# An antibody Fv against the sulfurtransferase subunit TusB

The starting design was an antibody Fv that rested both variable domains on the helices and strands of its target, sulfurtransferase complex subunit TusB from Microbulbifer.

Target sequence: MTLHIVSKSPYTSSALKECLGAFAQDDSLLLIEDGVYALRHEALETVPSTQIFCLEEDVAARGQQKLAANMDRVEMIDDARWVQLCTQHQPIVSWFR

Starting design: VH: QVQLQESGPGLVKPSETLSLTCTVSGFDVDDDSTHWVRQAPGKGLEWLGVISHSGTAKYNTPFTSRLTISVDTSKNQFSLKLSSVTAADTAVYYCARKDNSALEHWGQGTLVTVSS VL: EIVLTQSPDFQSVTPKEKVTITCRASQSARDYLHWYQQKPDQSPKLLIKHGELLASGIPSRFSGSGSGTDFTLTINSLEAEDAATYYCQQSPGKPMTFGQGTKLEIK

Here is the predicted structure of the unmutated complex.
Amino acid sequence: MTLHIVSKSPYTSSALKECLGAFAQDDSLLLIEDGVYALRHEALETVPSTQIFCLEEDVAARGQQKLAANMDRVEMIDDARWVQLCTQHQPIVSWFR
Amino acid sequence: QVQLQESGPGLVKPSETLSLTCTVSGFDVDDDSTHWVRQAPGKGLEWLGVISHSGTAKYNTPFTSRLTISVDTSKNQFSLKLSSVTAADTAVYYCARKDNSALEHWGQGTLVTVSS
Amino acid sequence: EIVLTQSPDFQSVTPKEKVTITCRASQSARDYLHWYQQKPDQSPKLLIKHGELLASGIPSRFSGSGSGTDFTLTINSLEAEDAATYYCQQSPGKPMTFGQGTKLEIK
Repeated sequence: MTLHIVSKSPYTSSALKECLGAFAQDDSLLLIEDGVYALRHEALETVPSTQIFCLEEDVAARGQQKLAANMDRVEMIDDARWVQLCTQHQPIVSWFR
Repeated sequence: QVQLQESGPGLVKPSETLSLTCTVSGFDVDDDSTHWVRQAPGKGLEWLGVISHSGTAKYNTPFTSRLTISVDTSKNQFSLKLSSVTAADTAVYYCARKDNSALEHWGQGTLVTVSS
Repeated sequence: EIVLTQSPDFQSVTPKEKVTITCRASQSARDYLHWYQQKPDQSPKLLIKHGELLASGIPSRFSGSGSGTDFTLTINSLEAEDAATYYCQQSPGKPMTFGQGTKLEIK
């Protein structure tokens, strides 16, 4: 099971689109930095994962906390939870283009 | 600082409706979801349901016909109504806020006794 | 529904001893298993989230392990203040469920 980390906005980068091209059914998606703007993007509805993660500091800094809190598929995480997720997945792939 | 406080009548007659409120501070009721949990005297914890920011509620299966959970954003309050109560509904009722899938913040609880 | 079964139901323990409490899920909870402490006449207090992560302000003598169906809460060197009832809880199931509880008393 792969952990996909997306750090770029779907409005300015193809990172999420490229990530979804490689995304398997049991993979997980973590949104960090500007990647959290994916929460507003319709492409998120095509993500097959039942759980989408976002870094709470990045969500709060970009005004997305209320949106994230109201999405059942979305879990806001801290650094400790991020480390734990990394121990549960192999490989870990970063999408930053 | 997040705080939750339950309030309501301590005594309710059988067949009537139990009505409780949860007053919150340190966050807006429309920023997160609130859960209701109860505990009968000497018994374990029982999850009742949740309400999201949007006002969408989900209930534990045994309660779907009797339980209503609602939110009033103008008062920063969540409400619980349980209809047709019996002695089996005697419990301490808690409201709680989820953080990262766990129930991190709990109210102090309020005892409701169902008796004639 | 995911049923959580704790063991033991009750244990009388001596201070400074190591205490182990188990929680077994009827189907996988993945890592969405949390532990709570409840002292008499108090609300539950979150101890461990996601099987192993200490909640804020919780002493390091508490630790958690496990994933899937078998989870363990450990208290390394019990203190008198740890006398309480402990509950496991899962969040990925529909509905959320709690274990039946484990009561620890001080000898």

Numbering is sequential along each chain. Binder residues carry the label VH or VL, and unlabelled residues belong to the target. All structures and binding outcomes here were predicted by a model, not measured.

VH Asp30 and VH Asp31 formed salt bridges with target Lys66, VH His53 lay against Asn70, and VH Asp99 sat near the similarly charged Glu56. VL Asp31 paired with Arg81 and hydrogen-bonded to Gln88, while VL Tyr32 hydrogen-bonded to Glu75 and Arg81. VL His50 met Glu75, Arg81 and Gln84, VL Glu52 hydrogen-bonded to Gln84, and VL Leu53 covered Arg81 and Gln84.

Each step was compared with the parent sequence, meaning the best design up to that point.

## The VH loops

The first step combined VH p.Asp31Ile with VH p.Ser101Asn, and predicted affinity increased. VH Ile31 exchanged the salt bridge to Lys66 for packing against Gln65. VH Asn101 packed against Glu75 and hydrogen-bonded to it, where serine had only grazed it. VL Tyr32 also settled against Glu75, while VL His50 lost its hydrogen bond there. Both edits were carried forward, and neither could be credited alone.

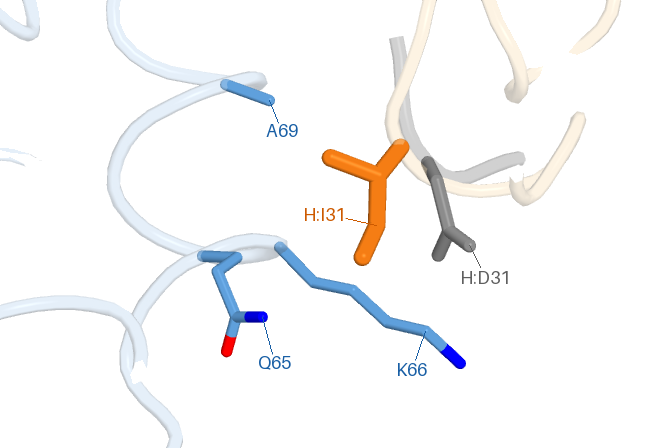
VH p.Asp31Ile, with the old side chain in gray, the new one in orange, and target Gln65, Lys66 and Ala69 in blue. The close-ups each come from a single predicted structure, whose polar contacts are dashed; the discussion ignores those that don't recur across predictions.

VH p.Asp99Tyr brought a large predicted gain. Aspartate had held a negative charge close to Glu56, whereas tyrosine offered that carboxylate a hydrogen bond. Relief of repulsion and the new contact probably both helped, and the edit entered the parent sequence.

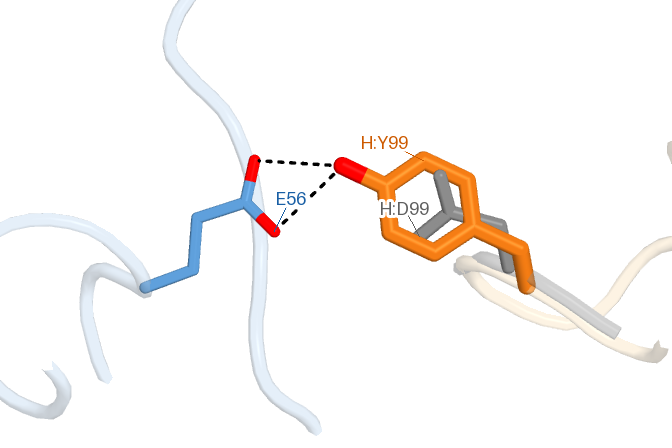
VH p.Asp99Tyr beside target Glu56.

The pair VH p.Asp32Met and VH p.Ala57Thr was strongly disfavored by the calculation. Neither position made a lasting target contact before or after, but VH Asp30 lost its hold on Lys66, and VL His50 gained a hydrogen bond to Arg81. The effect was presumably indirect and could not be assigned to either edit.

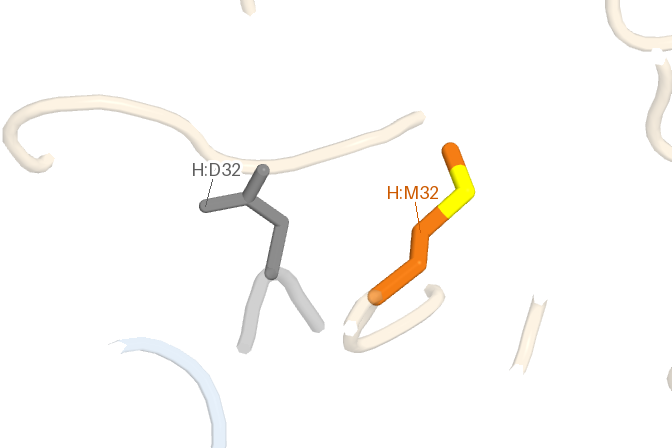
VH p.Asp32Met, with the old binder superimposed on the new pose and no target residue near enough to draw.

VH p.His53Ser left predicted affinity about the same and was not adopted. Histidine had packed against Asn70 and hydrogen-bonded to it, while serine made no persistent contact. Those interactions apparently added little, perhaps because water could replace them.

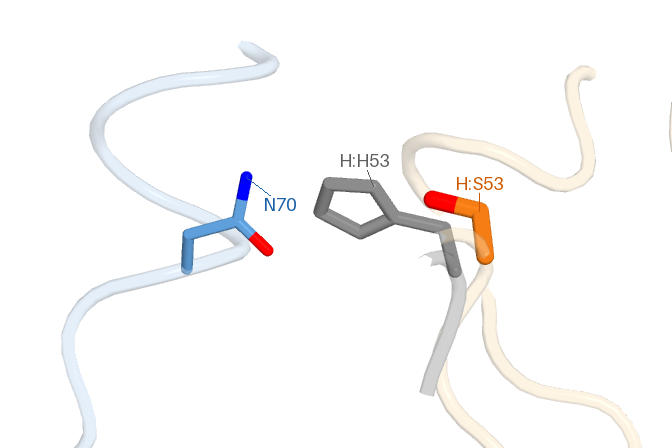
VH p.His53Ser beside target Asn70.

## Around target Gln84, Lys66 and Glu56

VL p.Leu53Tyr was expected to reduce affinity sharply. Leucine had rested on Arg81 and Gln84, but the tyrosine variant could not be placed reliably. The ring may have been too bulky, although no dependable contacts were available to show this.

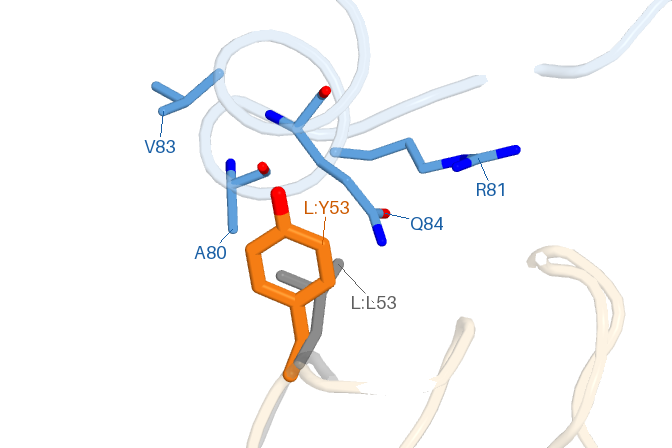
VL p.Leu53Tyr, overlaid on the earlier design's pose, with target Ala80, Arg81, Val83 and Gln84.

Together, VH p.Asp30Glu and VL p.Glu52Arg gave a predicted loss. VH Glu30 preserved the packing and salt bridge with Lys66. VL Arg52 only brushed Gln84, where glutamate had packed and hydrogen-bonded, and VL Leu53 slipped off Arg81. The contacts pointed toward the VL edit, but the step did not separate the two.

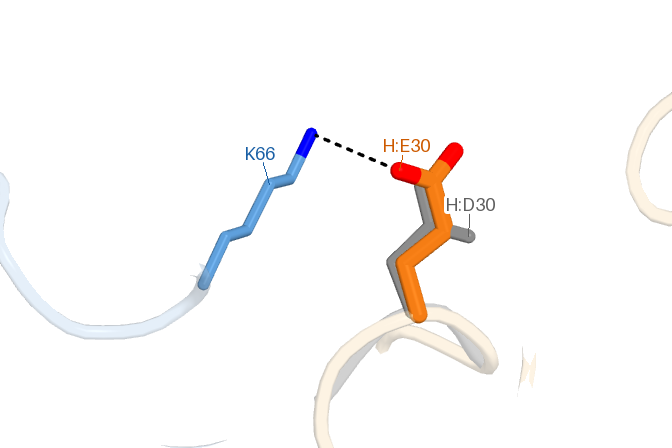
VH p.Asp30Glu beside target Lys66.

VL p.Leu53Ile was roughly equivalent by the score. Isoleucine kept the packing against Arg81 and Gln84 and also reached Ala80. The site seemed to accept either aliphatic side chain of this size, and leucine stayed.

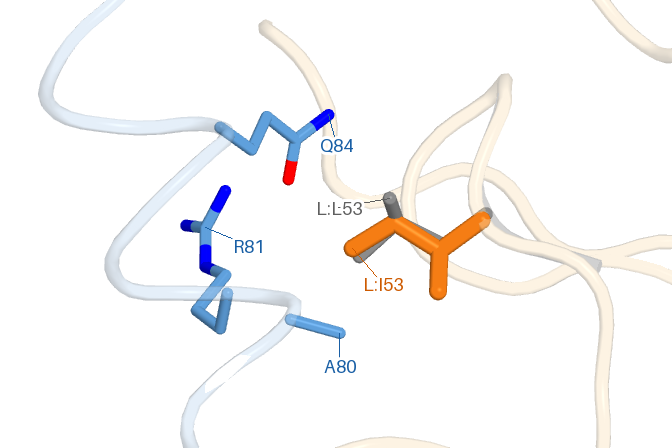
VL p.Leu53Ile with target Ala80, Arg81 and Gln84.

With VH p.Tyr99Leu, predicted affinity decreased. The hydrogen bond to Glu56 disappeared, and leucine found no stable contact in its place. This suggested that tyrosine had contributed something beyond removing the original negative charge.

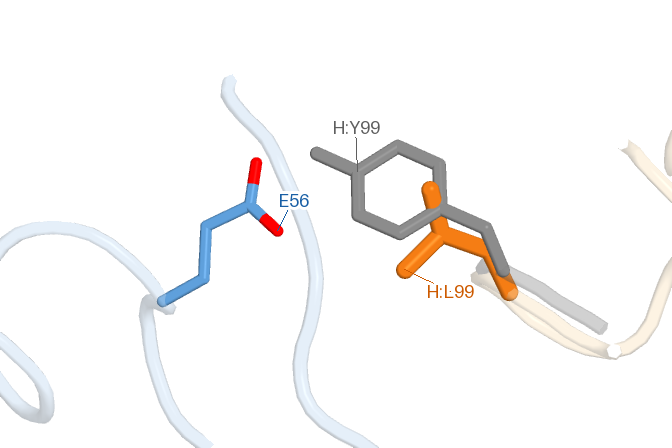
VH p.Tyr99Leu beside target Glu56.

## CDR-L1 and CDR-H1

VL p.Arg30Pro caused a large predicted loss. Arginine had only skimmed Thr50, and proline made no steady contact. Nearby, however, VL Tyr32 lost its hydrogen bond to Arg81 and gained one to Gln51. Proline restricts the backbone and may have reshaped the loop that positioned this tyrosine.

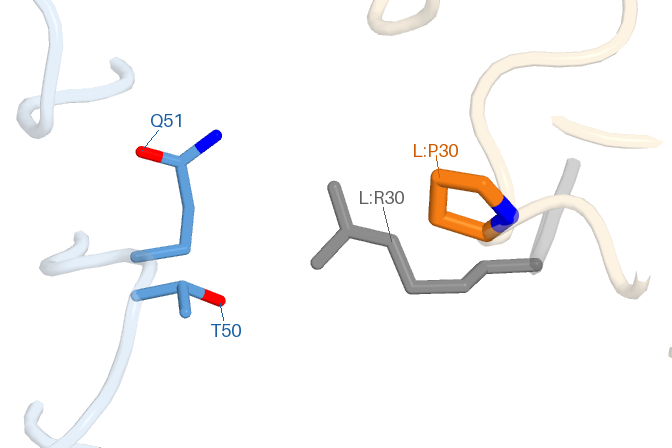
VL p.Arg30Pro with target Thr50 and Gln51.

VL p.Tyr32Leu was far inferior by the score. Tyrosine had hydrogen-bonded to both Glu75 and Arg81 and packed against Glu75, whereas leucine hardly reached either. A long ring ending in a hydroxyl, which can both donate and accept hydrogen bonds, appeared well suited to these oppositely charged residues.

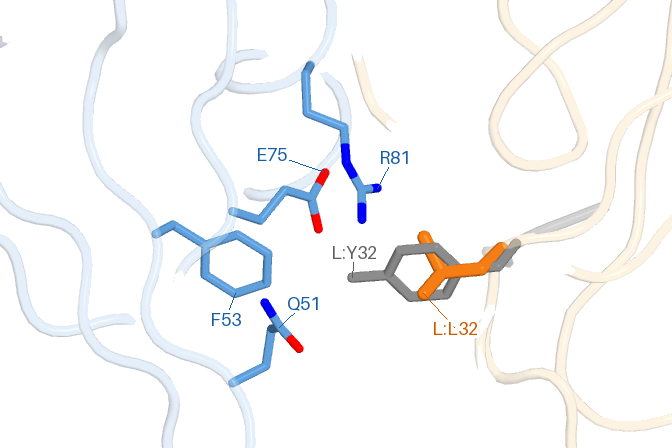
VL p.Tyr32Leu with target Gln51, Phe53, Glu75 and Arg81.

Predicted affinity decreased steeply with VL p.Asp31Phe. The ring lay against Gln88, but the salt bridge to Arg81 and the hydrogen bond to Gln88 were gone. Nonpolar contact seemed a poor substitute for a carboxylate here.

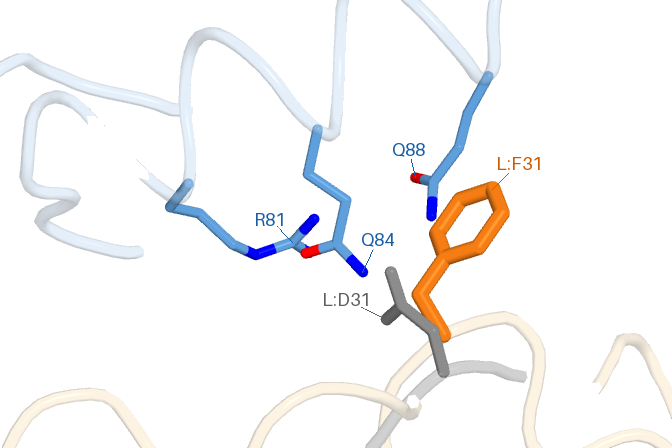
VL p.Asp31Phe with target Arg81, Gln84 and Gln88.

VH p.Asp30Gly was disfavored by the calculation. Packing and a salt bridge with Lys66 gave way to glancing contact with Lys66 and Ala69. Loss of the charge pair was the likely cause, possibly compounded by a more flexible backbone.

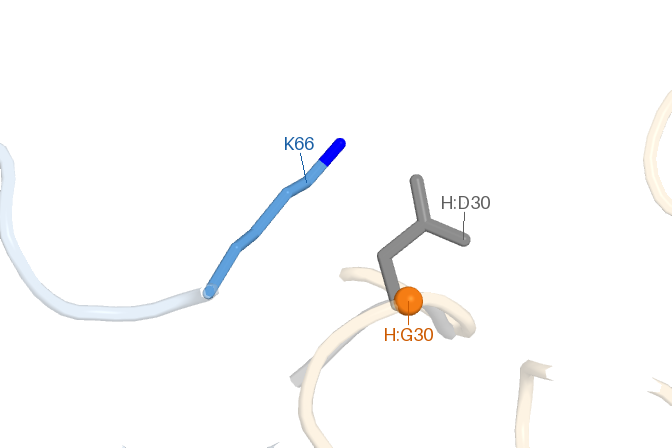
VH p.Asp30Gly beside target Lys66.

VL p.Tyr32Thr was expected to reduce affinity. Threonine lost the contacts with Glu75 and scarcely met Arg81, and a new salt bridge between VH Lys58 and target Asp72 did not make up the difference. A hydroxyl without tyrosine's reach was apparently insufficient.

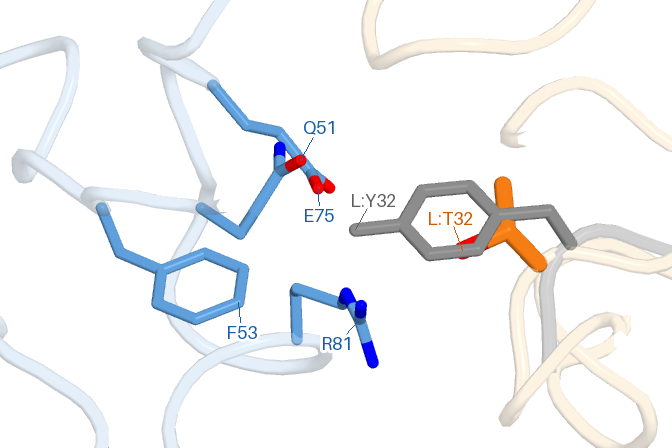
VL p.Tyr32Thr with target Gln51, Phe53, Glu75 and Arg81.

## Target Glu75, Met76 and their surroundings

The calculation strongly disfavored VL p.His50Lys. Lysine retained histidine's packing against Arg81 and the backbone hydrogen bond to Gln84, and it added a salt bridge to Glu75. It also brought a positive charge close to Arg81, and VH Asn101 lost its hydrogen bond to Glu75. These costs plausibly outweighed the new charge pair.

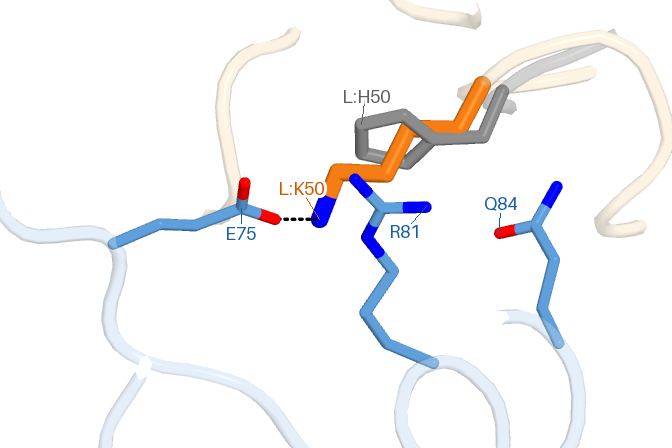
VL p.His50Lys with target Glu75, Arg81 and Gln84.

VH p.Asn100Leu was expected to enhance affinity and joined the parent sequence. Asparagine had made only marginal contact with Glu56, Met76 and Asp78, while leucine packed against them all. The methionine and the carbon portions of the acidic residues probably offered a surface that suited a nonpolar side chain.

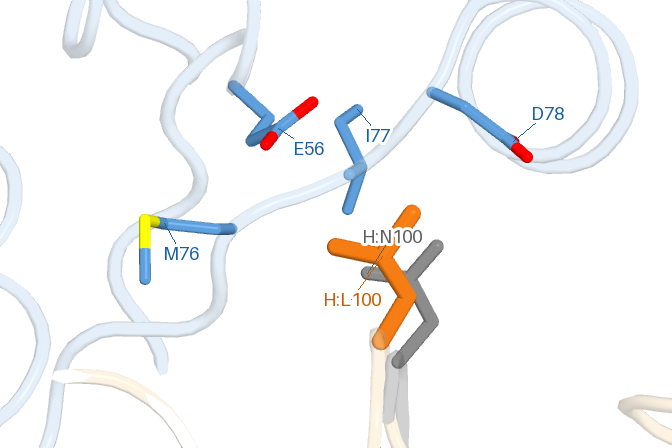
VH p.Asn100Leu with target Glu56, Met76, Ile77 and Asp78.

VH p.Ile31Gln was inferior by the score. In this parent sequence, isoleucine lay against both Gln65 and Lys66. Glutamine kept only Gln65, and VH Asp30 lost its packing and salt bridge with Lys66. Isoleucine may therefore have helped position the lysine in a way that glutamine could not.

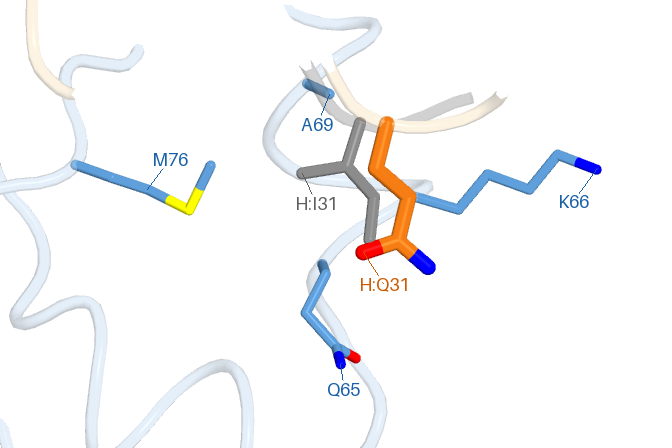
VH p.Ile31Gln with target Gln65, Lys66, Ala69 and Met76.

VH p.Tyr99Arg produced no appreciable predicted gain or loss, and tyrosine was retained. By this stage tyrosine only grazed Glu56, whereas arginine formed a salt bridge with it. The contacts did not explain the tie, though the cost of stripping water from charged groups may have offset the attraction.

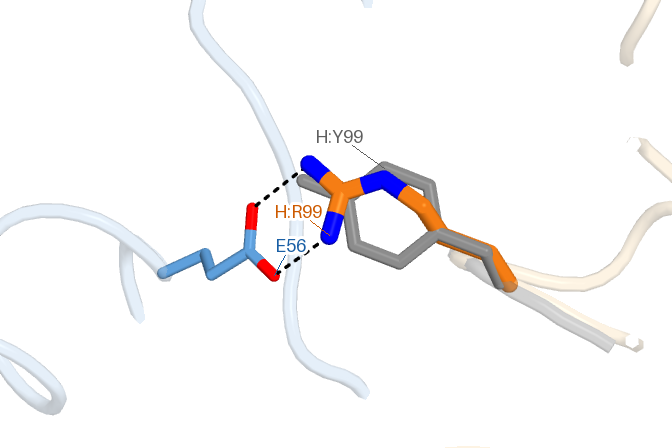
VH p.Tyr99Arg beside target Glu56.

## The interface as a whole

The best design carried VH p.Asp31Ile, VH p.Asp99Tyr, VH p.Asn100Leu and VH p.Ser101Asn, with VL unchanged. It was far superior to the starting design by the score. Its interface was modelled with confidence and included a salt bridge from the framework residue VL Lys49 to Asp78.

Final design: VH: QVQLQESGPGLVKPSETLSLTCTVSGFDVDIDSTHWVRQAPGKGLEWLGVISHSGTAKYNTPFTSRLTISVDTSKNQFSLKLSSVTAADTAVYYCARKYLNALEHWGQGTLVTVSS VL: EIVLTQSPDFQSVTPKEKVTITCRASQSARDYLHWYQQKPDQSPKLLIKHGELLASGIPSRFSGSGSGTDFTLTINSLEAEDAATYYCQQSPGKPMTFGQGTKLEIK

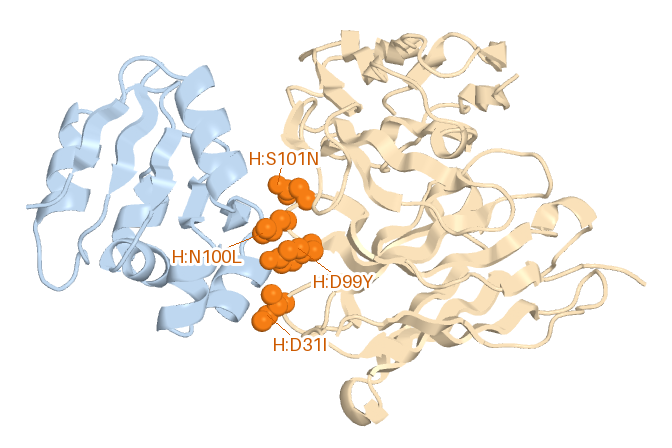
The whole final complex, with the target in pale blue, the binder in pale orange, and side chains that differ from the start as orange spheres.

On VL, the predictions favored preserving the polar network around target Glu75, Arg81, Gln84 and Gln88. That meant a carboxylate at VL 31, tyrosine at VL 32, histidine over lysine at VL 50, and leucine or isoleucine at VL 53. Support for glutamate at VL 52 came only from a paired edit.

On VH, they favored an acid at VH 30 facing Lys66, with aliphatic packing from VH 31 onto Gln65 and Lys66 and from VH 100 around Met76. VH 99 did best with tyrosine or arginine, both long hydrogen-bond donors, opposite Glu56. VH Asn101 engaged Glu75 but was never tested alone, and VH 53 tolerated serine.

The calculation disfavored like charges beside Glu56 or Arg81, proline at VL 30, glycine at VH 30, shorter side chains at VL 32, and the aromatic rings tried at VL 31 and VL 53. An added salt bridge did not by itself ensure a predicted gain.